# Mutating a minibinder against a bacterial phosphohydrolase

The target was a bacterial metal-dependent phosphohydrolase.

Target sequence: MQIIEDIIGLFAERGDSLYGGELISQRDHALQAAMLAENENATPVLIVATLLHDIGHLVHDLPEDSSNRGVDDKHESLGEAYLESAFGIAVAAPVRLHVAAKRYLCAVEDGYLERLSEASQISLGLQGGPFTMEEINDFESLSHWMDAVRLRRWDDLAKVEGMVTPSVDHFKGYMETVLEMQQI

Starting binder sequence: SESSAERRRELEEMLEGNMKMLRQLQRKLREAIDRGASKRRRREIAQKIVVVARFIAKLKREL

Computed backbone of the complex, before any changes:
């Protein structure tokens, strides 16, 4: 209950910041990705993972008084730990792996690299480029790797300035469902 | 019911807004083609058209 209200608050307070140099907000990007997942009849777990995949960026943009009494060494790590604690590994793992899924797709799918935005191509290089054969095999051995690939594809597409999407409140029911699956 | 009527209004508003967006993107693609924009740029616009058009189709099915 409180976690869902906290998440809604993060989108309300921090969601208007620009997404990765694009002309859309963080909130718009998240809602477009989640809408794509919903349109493809993804499970509630994967829809929630997709909605929240960039939550670490919203946490990073919080005022300095956003301390949870812990040390925040890495914003991505904080977002991932936050999701795992609240929603479980099935939500957190695709989020953790979706950056690696870009490198995977560059290695296994013809034309994928050419379709990436300029910003994504630059970040790909900083992340080590397309996977090698060994890295492909390692990635395909991980739990939730296919969900991470599906999430990555929606993440890539969720960059449409001006698109009208469902609200954050529309996705609240999915978050409630996943929490009920994790709790009594 | 009011809940059903409210849902229908939400769907209609999203449909109208996205139809406007689709027309804007189609015009943008046409302009990009006319000025000889790169294949990469034209593909980016075309991909956005596909995203919006698929959501419009989904909304129409729900109405």
């Amino acid at each position: 209950m409180q976690i869902i209200e906290d998440i809604i608050g993060l989108f309300a307070e921090r969601g208007d910041s620009l997404y990765g140099g694009e002309l859309i907000s963080q909130r718009d990007h998240a809602l477009q990705a989640a809408m794509l997942a919903e349109n493809e009849n993804a499970t509630p777990v994967l829809i929630v993972a997709t909605l929240l995949h960039d939550i670490g960026h919203l946490v990073h943009d919080l005022p300095e008084d956003s301390s949870n009494r812990g040390v925040d060494d890495k914003h991505e790590s904080l977002g991932e730990a936050y999701l795992e604690s609240a929603f479980g590994i099935a939500v957190a793992a695709p989020v953790r792996l979706h950056v690696a899924a870009k490198r995977y797709l560059c290695a296994v799918e013809d034309g994928y690299l050419e379709r990436l935005s300029e910003a994504s191509q630059i970040s790909l290089g900083l992340q080590g480029g397309p996977f090698t054969m060994e890295e492909i095999n390692d990635f395909e051995s991980l739990s939730h790797w296919m969900d991470a690939v599906r999430l990555r594809r929606w993440d890539d597409l969720a960059k449409v300035e001006g698109m009208v999407t469902p609200s954050v409140d529309h996705f609240k029911g999915y978050m409630e469902t996943v929490l009920e699956m994790q709790q009594i | 019911s009011e809940s059903s009527a409210e849902r229908r209004r939400e769907l209609e508003e999203m449909l109208e807004g996205n139809m406007k967006m689709l027309r804007q993107l189609q015009r943008k693609l046409r302009e990009a083609i006319d000025r000889g924009a790169s294949k990469r740029r034209r593909r980016e616009i075309a991909q956005k058209i596909v995203v919006v058009a698929r959501f419009i189709a989904k909304l129409k099915r729900e109405l």

All structures and binding outcomes here were predicted by computer, not measured.

## Round 1: Glu44Asp and Phe55Trp

In the binder's second helix, Glu44 made no lasting target contact, while Phe55 rested against target Met35, Met163 and Pro166. Glu44Asp with Phe55Trp appeared beneficial to predicted binding, and the pair entered the baseline, the best design so far.

Asp44 stayed uninvolved. Trp55 kept the old contacts, took over target Asn39 from binder Lys58, and hydrogen-bonded to the target's Val164 backbone. Its broader ring and NH donor probably explained the gain, though the mutation was not tested alone.

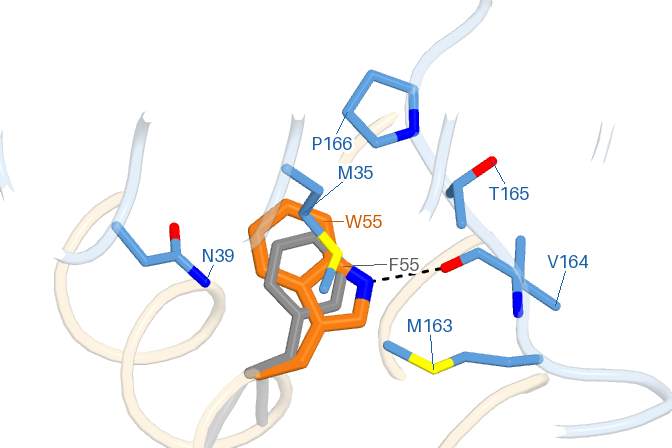
Phe55Trp near target Met35, Asn39 and Met163 to Pro166, with the old side chain gray, the new one orange and target residues blue. Here and below, any dashes link polar atoms that lie close in one sampled model; the text goes by what most predictions agree on, which may be fewer bonds.

## Round 2: Met14Val and Gln47Leu

Met14, in the first helix, lay along target Val164, Thr165 and Pro166; Gln47, in the second, touched target Leu157. Under these mutations, computed affinity fell sharply, and the baseline stood.

No reliable pose emerged. Short, branched valine may have lacked methionine's reach, but Leu47 could equally have been responsible.

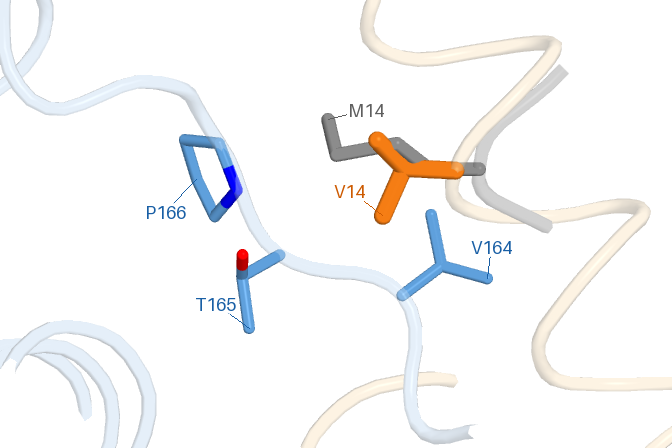
Met14Val beside target Val164, Thr165 and Pro166.

## Round 3: Gly17Tyr and Lys48Ile

Gly17, in the first helix, grazed target Val164, and Lys48, in the second, leaned on target Val160. The mutant was expected to bind far less avidly than the baseline and was dropped.

It could not be placed with confidence. Tyrosine may have crowded the target loop, or isoleucine poorly replaced lysine's flexible chain.

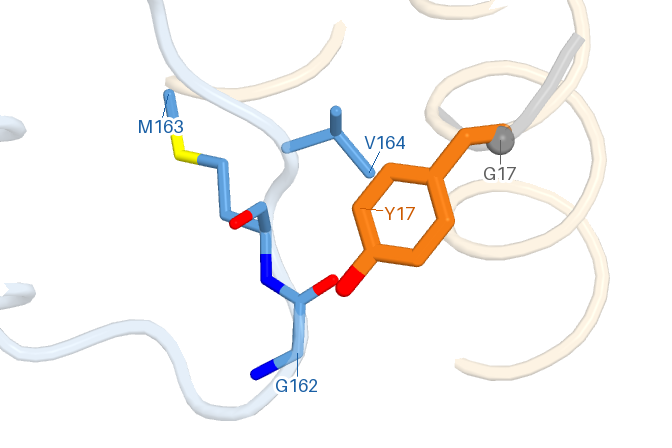
Gly17Tyr, laid onto the earlier pose, near target Gly162, Met163 and Val164.

## Round 4: Gly17Ala and Asn18His

Beside Gly17, binder Asn18 packed against target Val164 and hydrogen-bonded to its backbone. This variant's predicted binding was much weaker than the baseline's, and it was set aside.

The binder adopted another pose, with neither new residue steadily touching the target. An imidazole may not have reproduced the amide's geometry, and even alanine's methyl might have intruded.

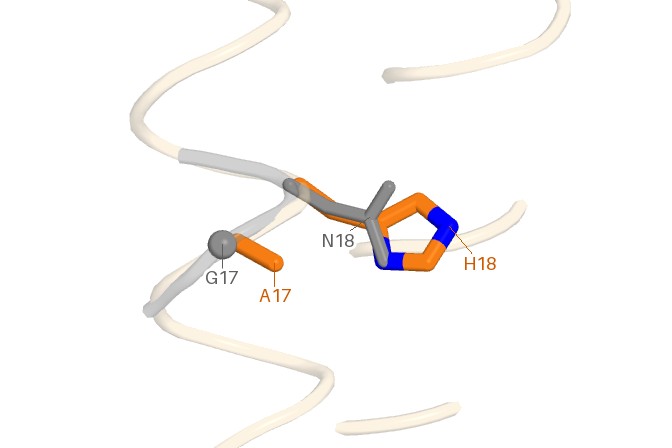
Asn18His and Gly17Ala, with the old binder laid onto the new pose and no target residue near enough to draw.

## Round 5: Met14Leu and Trp55Phe

Binder Met14 and Trp55 both met target Val164 and Pro166, with Trp55 supplying a hydrogen bond. Mutating them appeared strongly detrimental to modelled binding, leaving the baseline unchanged.

Leu14 preserved methionine's contacts, but Phe55 lost the bond and Asn39. Binder Lys58 regained Asn39 and binder Met21 reached target Met163, evidently without compensating. The result supported a role for the indole, although leucine may have contributed.

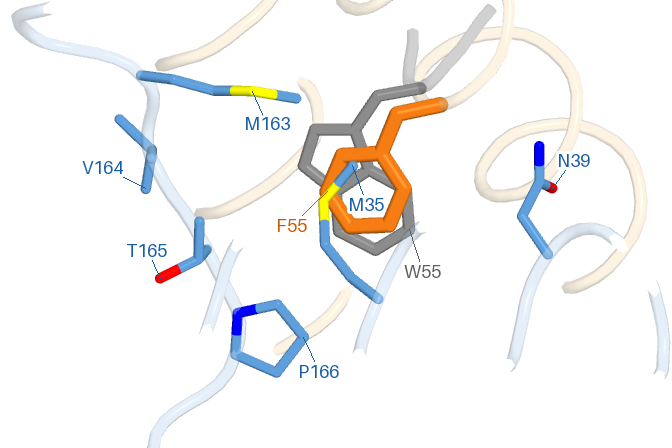
Trp55Phe among target Met35, Asn39 and Met163 to Pro166.

## Round 6: Asn18Tyr and Leu25Glu

Along the first helix, Asn18 held the target's Val164 backbone and Leu25 brushed target Val160. With these mutations, predicted affinity went down steeply, and neither was kept.

The pose changed, leaving both positions without stable contacts. Tyrosine was plausibly too long for asparagine's role, while glutamate put a charge where a nonpolar side chain had been.

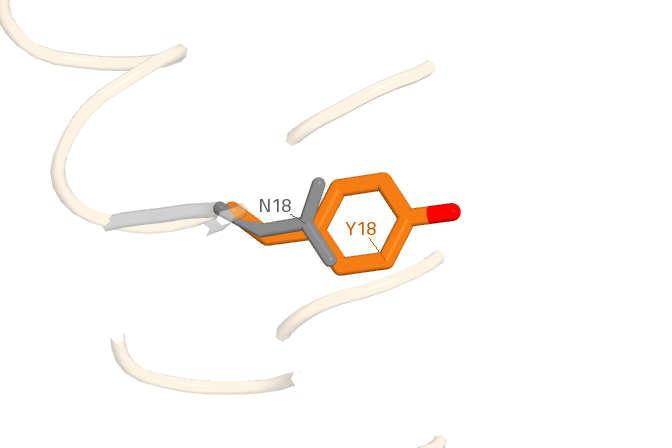
Asn18Tyr, with the old binder laid onto the new pose and no target residue within drawing range.

## Round 7: Gln24Arg and Val51Ile

Gln24, in the first helix, had no steady partner; Val51, in the second, sat against target Leu157, Val160 and Met163. The binder with both mutations was predicted to bind more avidly and became the baseline.

Arg24 just reached target Glu161, and Ile51 kept valine's partners. An extra carbon may have filled this hydrophobic patch better, and arginine may have suited its acidic neighbor; their shares could not be separated.

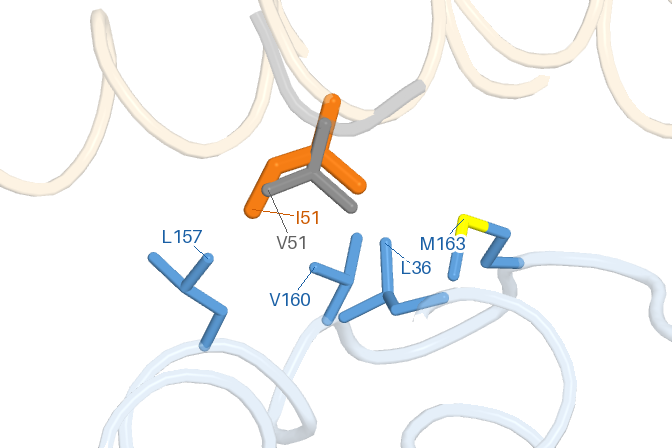
Val51Ile against target Leu36, Leu157, Val160 and Met163.

## Round 8: Asn18Val and Ile51Val

Binder Asn18 bonded to the target's Val164 backbone, while Ile51 occupied the hydrophobic patch. Computed binding for this variant was far weaker, so the baseline remained.

Both positions lost steady contact in a different pose. Since Val51 had supported the original pose earlier, the likelier cause was Val18, whose side chain could not hydrogen-bond.

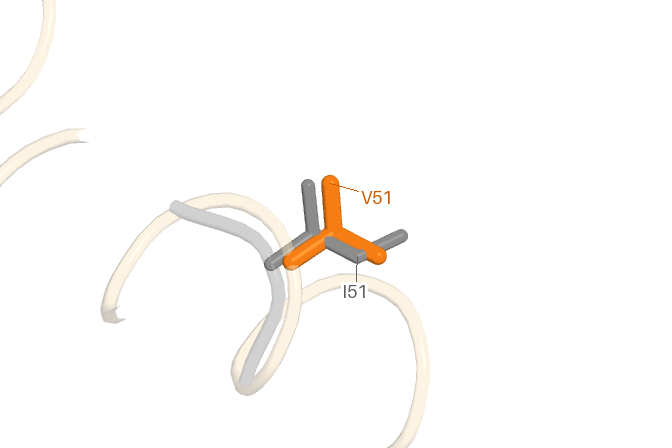
Ile51Val, with the old binder laid onto the new pose and no target residue close enough to show.

## Round 9: Met14Gln and Arg43Lys

Met14 covered target Val164 to Pro166. Arg43, in the second helix, formed a salt bridge with target Glu114 and packed against target Arg115. The mutations appeared highly detrimental to predicted binding and were discarded.

Gln14 kept the contacts, but Lys43 disengaged. Binder Trp55 lost its hydrogen bond and Met21 left target Glu161, while Lys58 gained target Glu38. Polar glutamine may have unsettled the packing beside Trp55, and the lost salt bridge may have added to the cost.

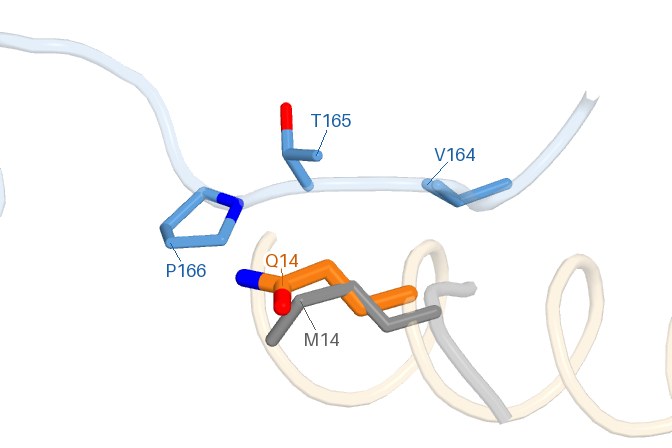
Met14Gln alongside target Val164, Thr165 and Pro166.

## Round 10: Arg24Tyr and Lys48Met

Binder Arg24 skimmed target Glu161, and Lys48 rested on target Val160. Under these mutations, modelled affinity dropped greatly, and the baseline was retained.

No dependable pose was found. Both mutations removed positive charge near an acidic residue, a possible cause that no contacts could confirm.

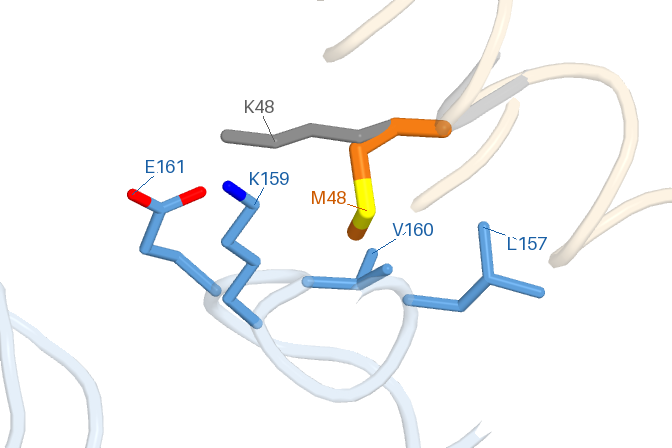
Lys48Met, laid onto the earlier pose, near target Leu157 and Lys159 to Glu161.

## Round 11: Met21Val and Arg40Lys

Met21, in the first helix, touched target Glu161 and Gly162. Arg40, in the second, hydrogen-bonded to the backbones of target Glu114 and Leu116. The mutant was expected to bind more avidly, and both mutations joined the baseline.

Val21 retained only Gly162, and Lys40 only the Leu116 bond. Diminished contacts did not explain the gain, though compact valine might have let the helix sit closer.

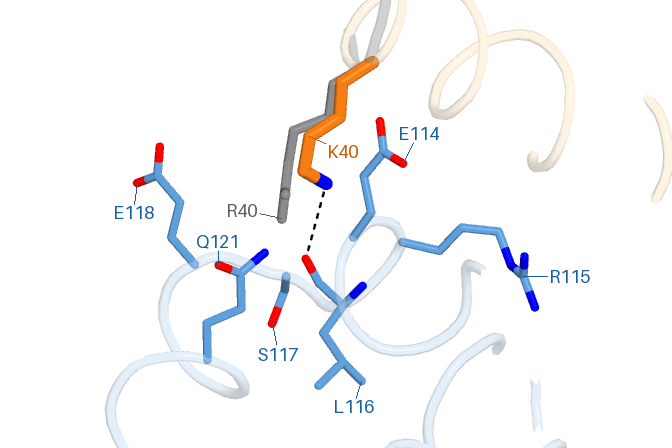
Arg40Lys near target Glu114 to Glu118 and Gln121.

## Round 12: Gly17Asp and Lys48Arg

Binder Gly17 lay at the edge of target Val164, and Lys48 against target Val160. This variant's predicted binding was weaker than the baseline's, and it was not adopted.

Asp17 packed against Val164. Arg48 kept Val160, adding a salt bridge to target Glu22 and a bond to the target's Lys159 backbone, but binder Met14 lost Pro166. A side chain at 17 may have displaced the first helix enough to outweigh the new bonds.

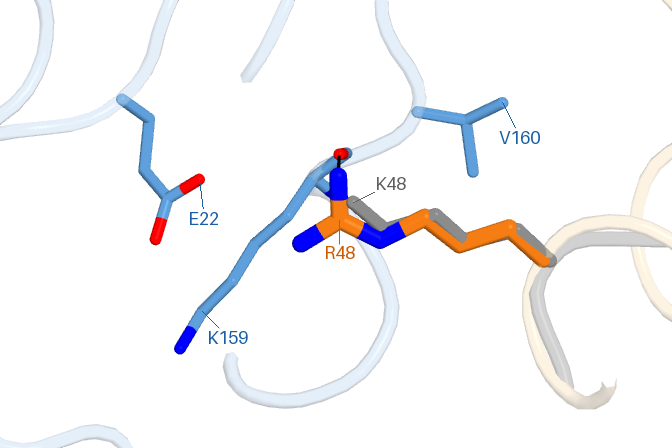
Lys48Arg with target Glu22, Lys159 and Val160.

## Round 13: Lys40His and Arg43His

Binder Lys40 bonded to the target's Leu116 backbone; Arg43 by now only brushed target Glu114 and Arg115. The histidines appeared inconsequential for computed binding, and the baseline stayed.

His40 traded the bond for packing against Arg115, which His43 grazed. This edge of the interface seemed tolerant.

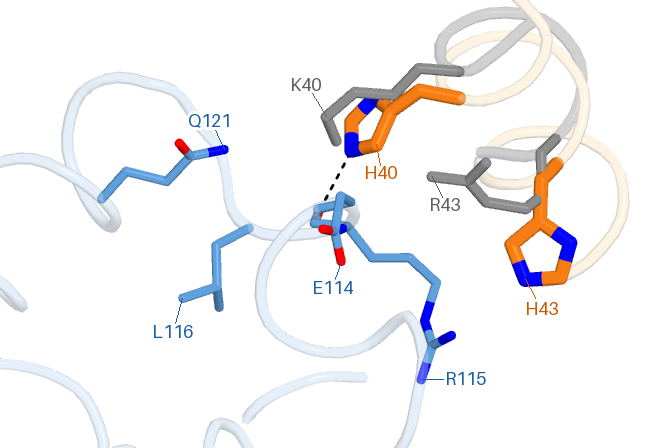
Lys40His and Arg43His near target Glu114, Arg115, Leu116 and Gln121.

## Round 14: Gly17Phe and Val21Trp

Binder Gly17 and Val21 faced target Val164 and Gly162, respectively. With these mutations, predicted affinity plunged, and the pair was rejected.

No credible pose resulted. The aromatic rings probably needed more room than the target loop allowed.

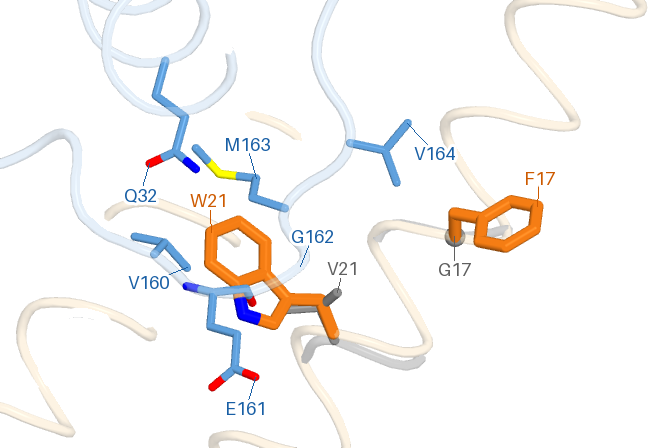
Val21Trp and Gly17Phe, laid onto the earlier pose, near target Gln32 and Val160 to Val164.

## Round 15: Glu13Asp and Lys58Val

Glu13, in the first helix, lacked a steady target contact; Lys58, late in the second, touched target Asn39. The mutant was expected to bind about as avidly as the baseline, which was kept.

Asp13 remained unengaged and Val58 scarcely reached Asn39, suggesting that both positions were peripheral.

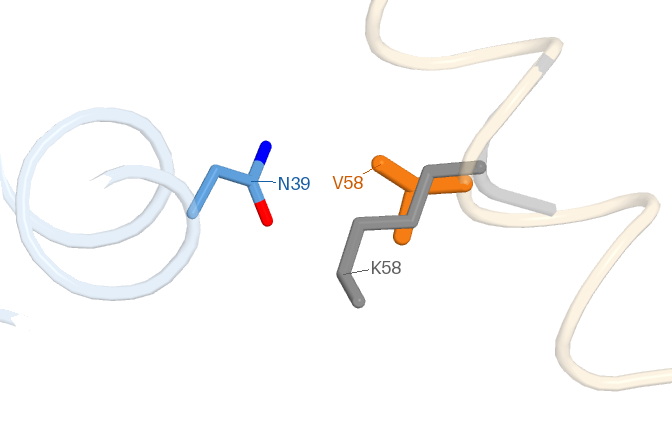
Lys58Val beside target Asn39.

## The final design

The best design came from round 11 and carried Met21Val, Gln24Arg, Arg40Lys, Glu44Asp, Val51Ile and Phe55Trp. It was predicted to bind far better than the start, with a confidently modelled interface in which Arg24 hydrogen-bonded to the target's Glu161 backbone.

Final binder sequence: SESSAERRRELEEMLEGNMKVLRRLQRKLREAIDRGASKKRRRDIAQKIVIVARWIAKLKREL

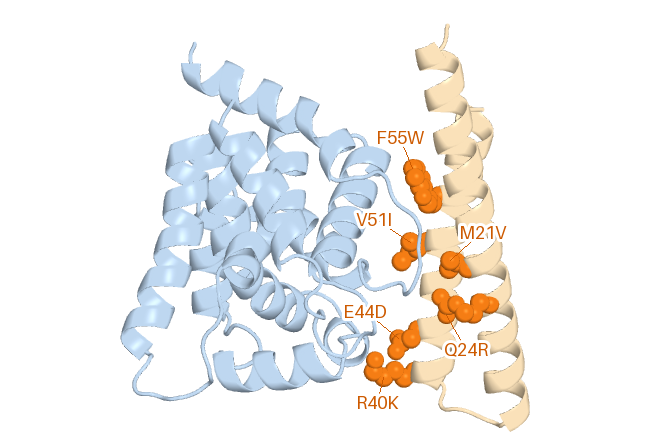
The final complex, with the target pale blue, the binder pale orange and side chains differing from the start as orange spheres.

## What the target wanted from a binder

The predictions favored a close fit around the target loop from Val160 to Pro166. Binder Asn18 and Trp55 supplied hydrogen bonds to the Val164 backbone, while Met14, Ile51, Val52 and Trp55 provided nonpolar packing against the loop, with Ile51 and Trp55 also reaching neighboring helices. Small residues suited binder positions 17 and 21, and long, positively charged ones suited 24 and 48. Positions 13 and 58 looked permissive, as did 40 and 43 toward histidine.

The predictions disfavored bulk at 17, replacement of Met14 or Asn18, and uncharged residues at 48, although every such change came paired with another. Extra polar contacts alone did not ensure better predicted binding.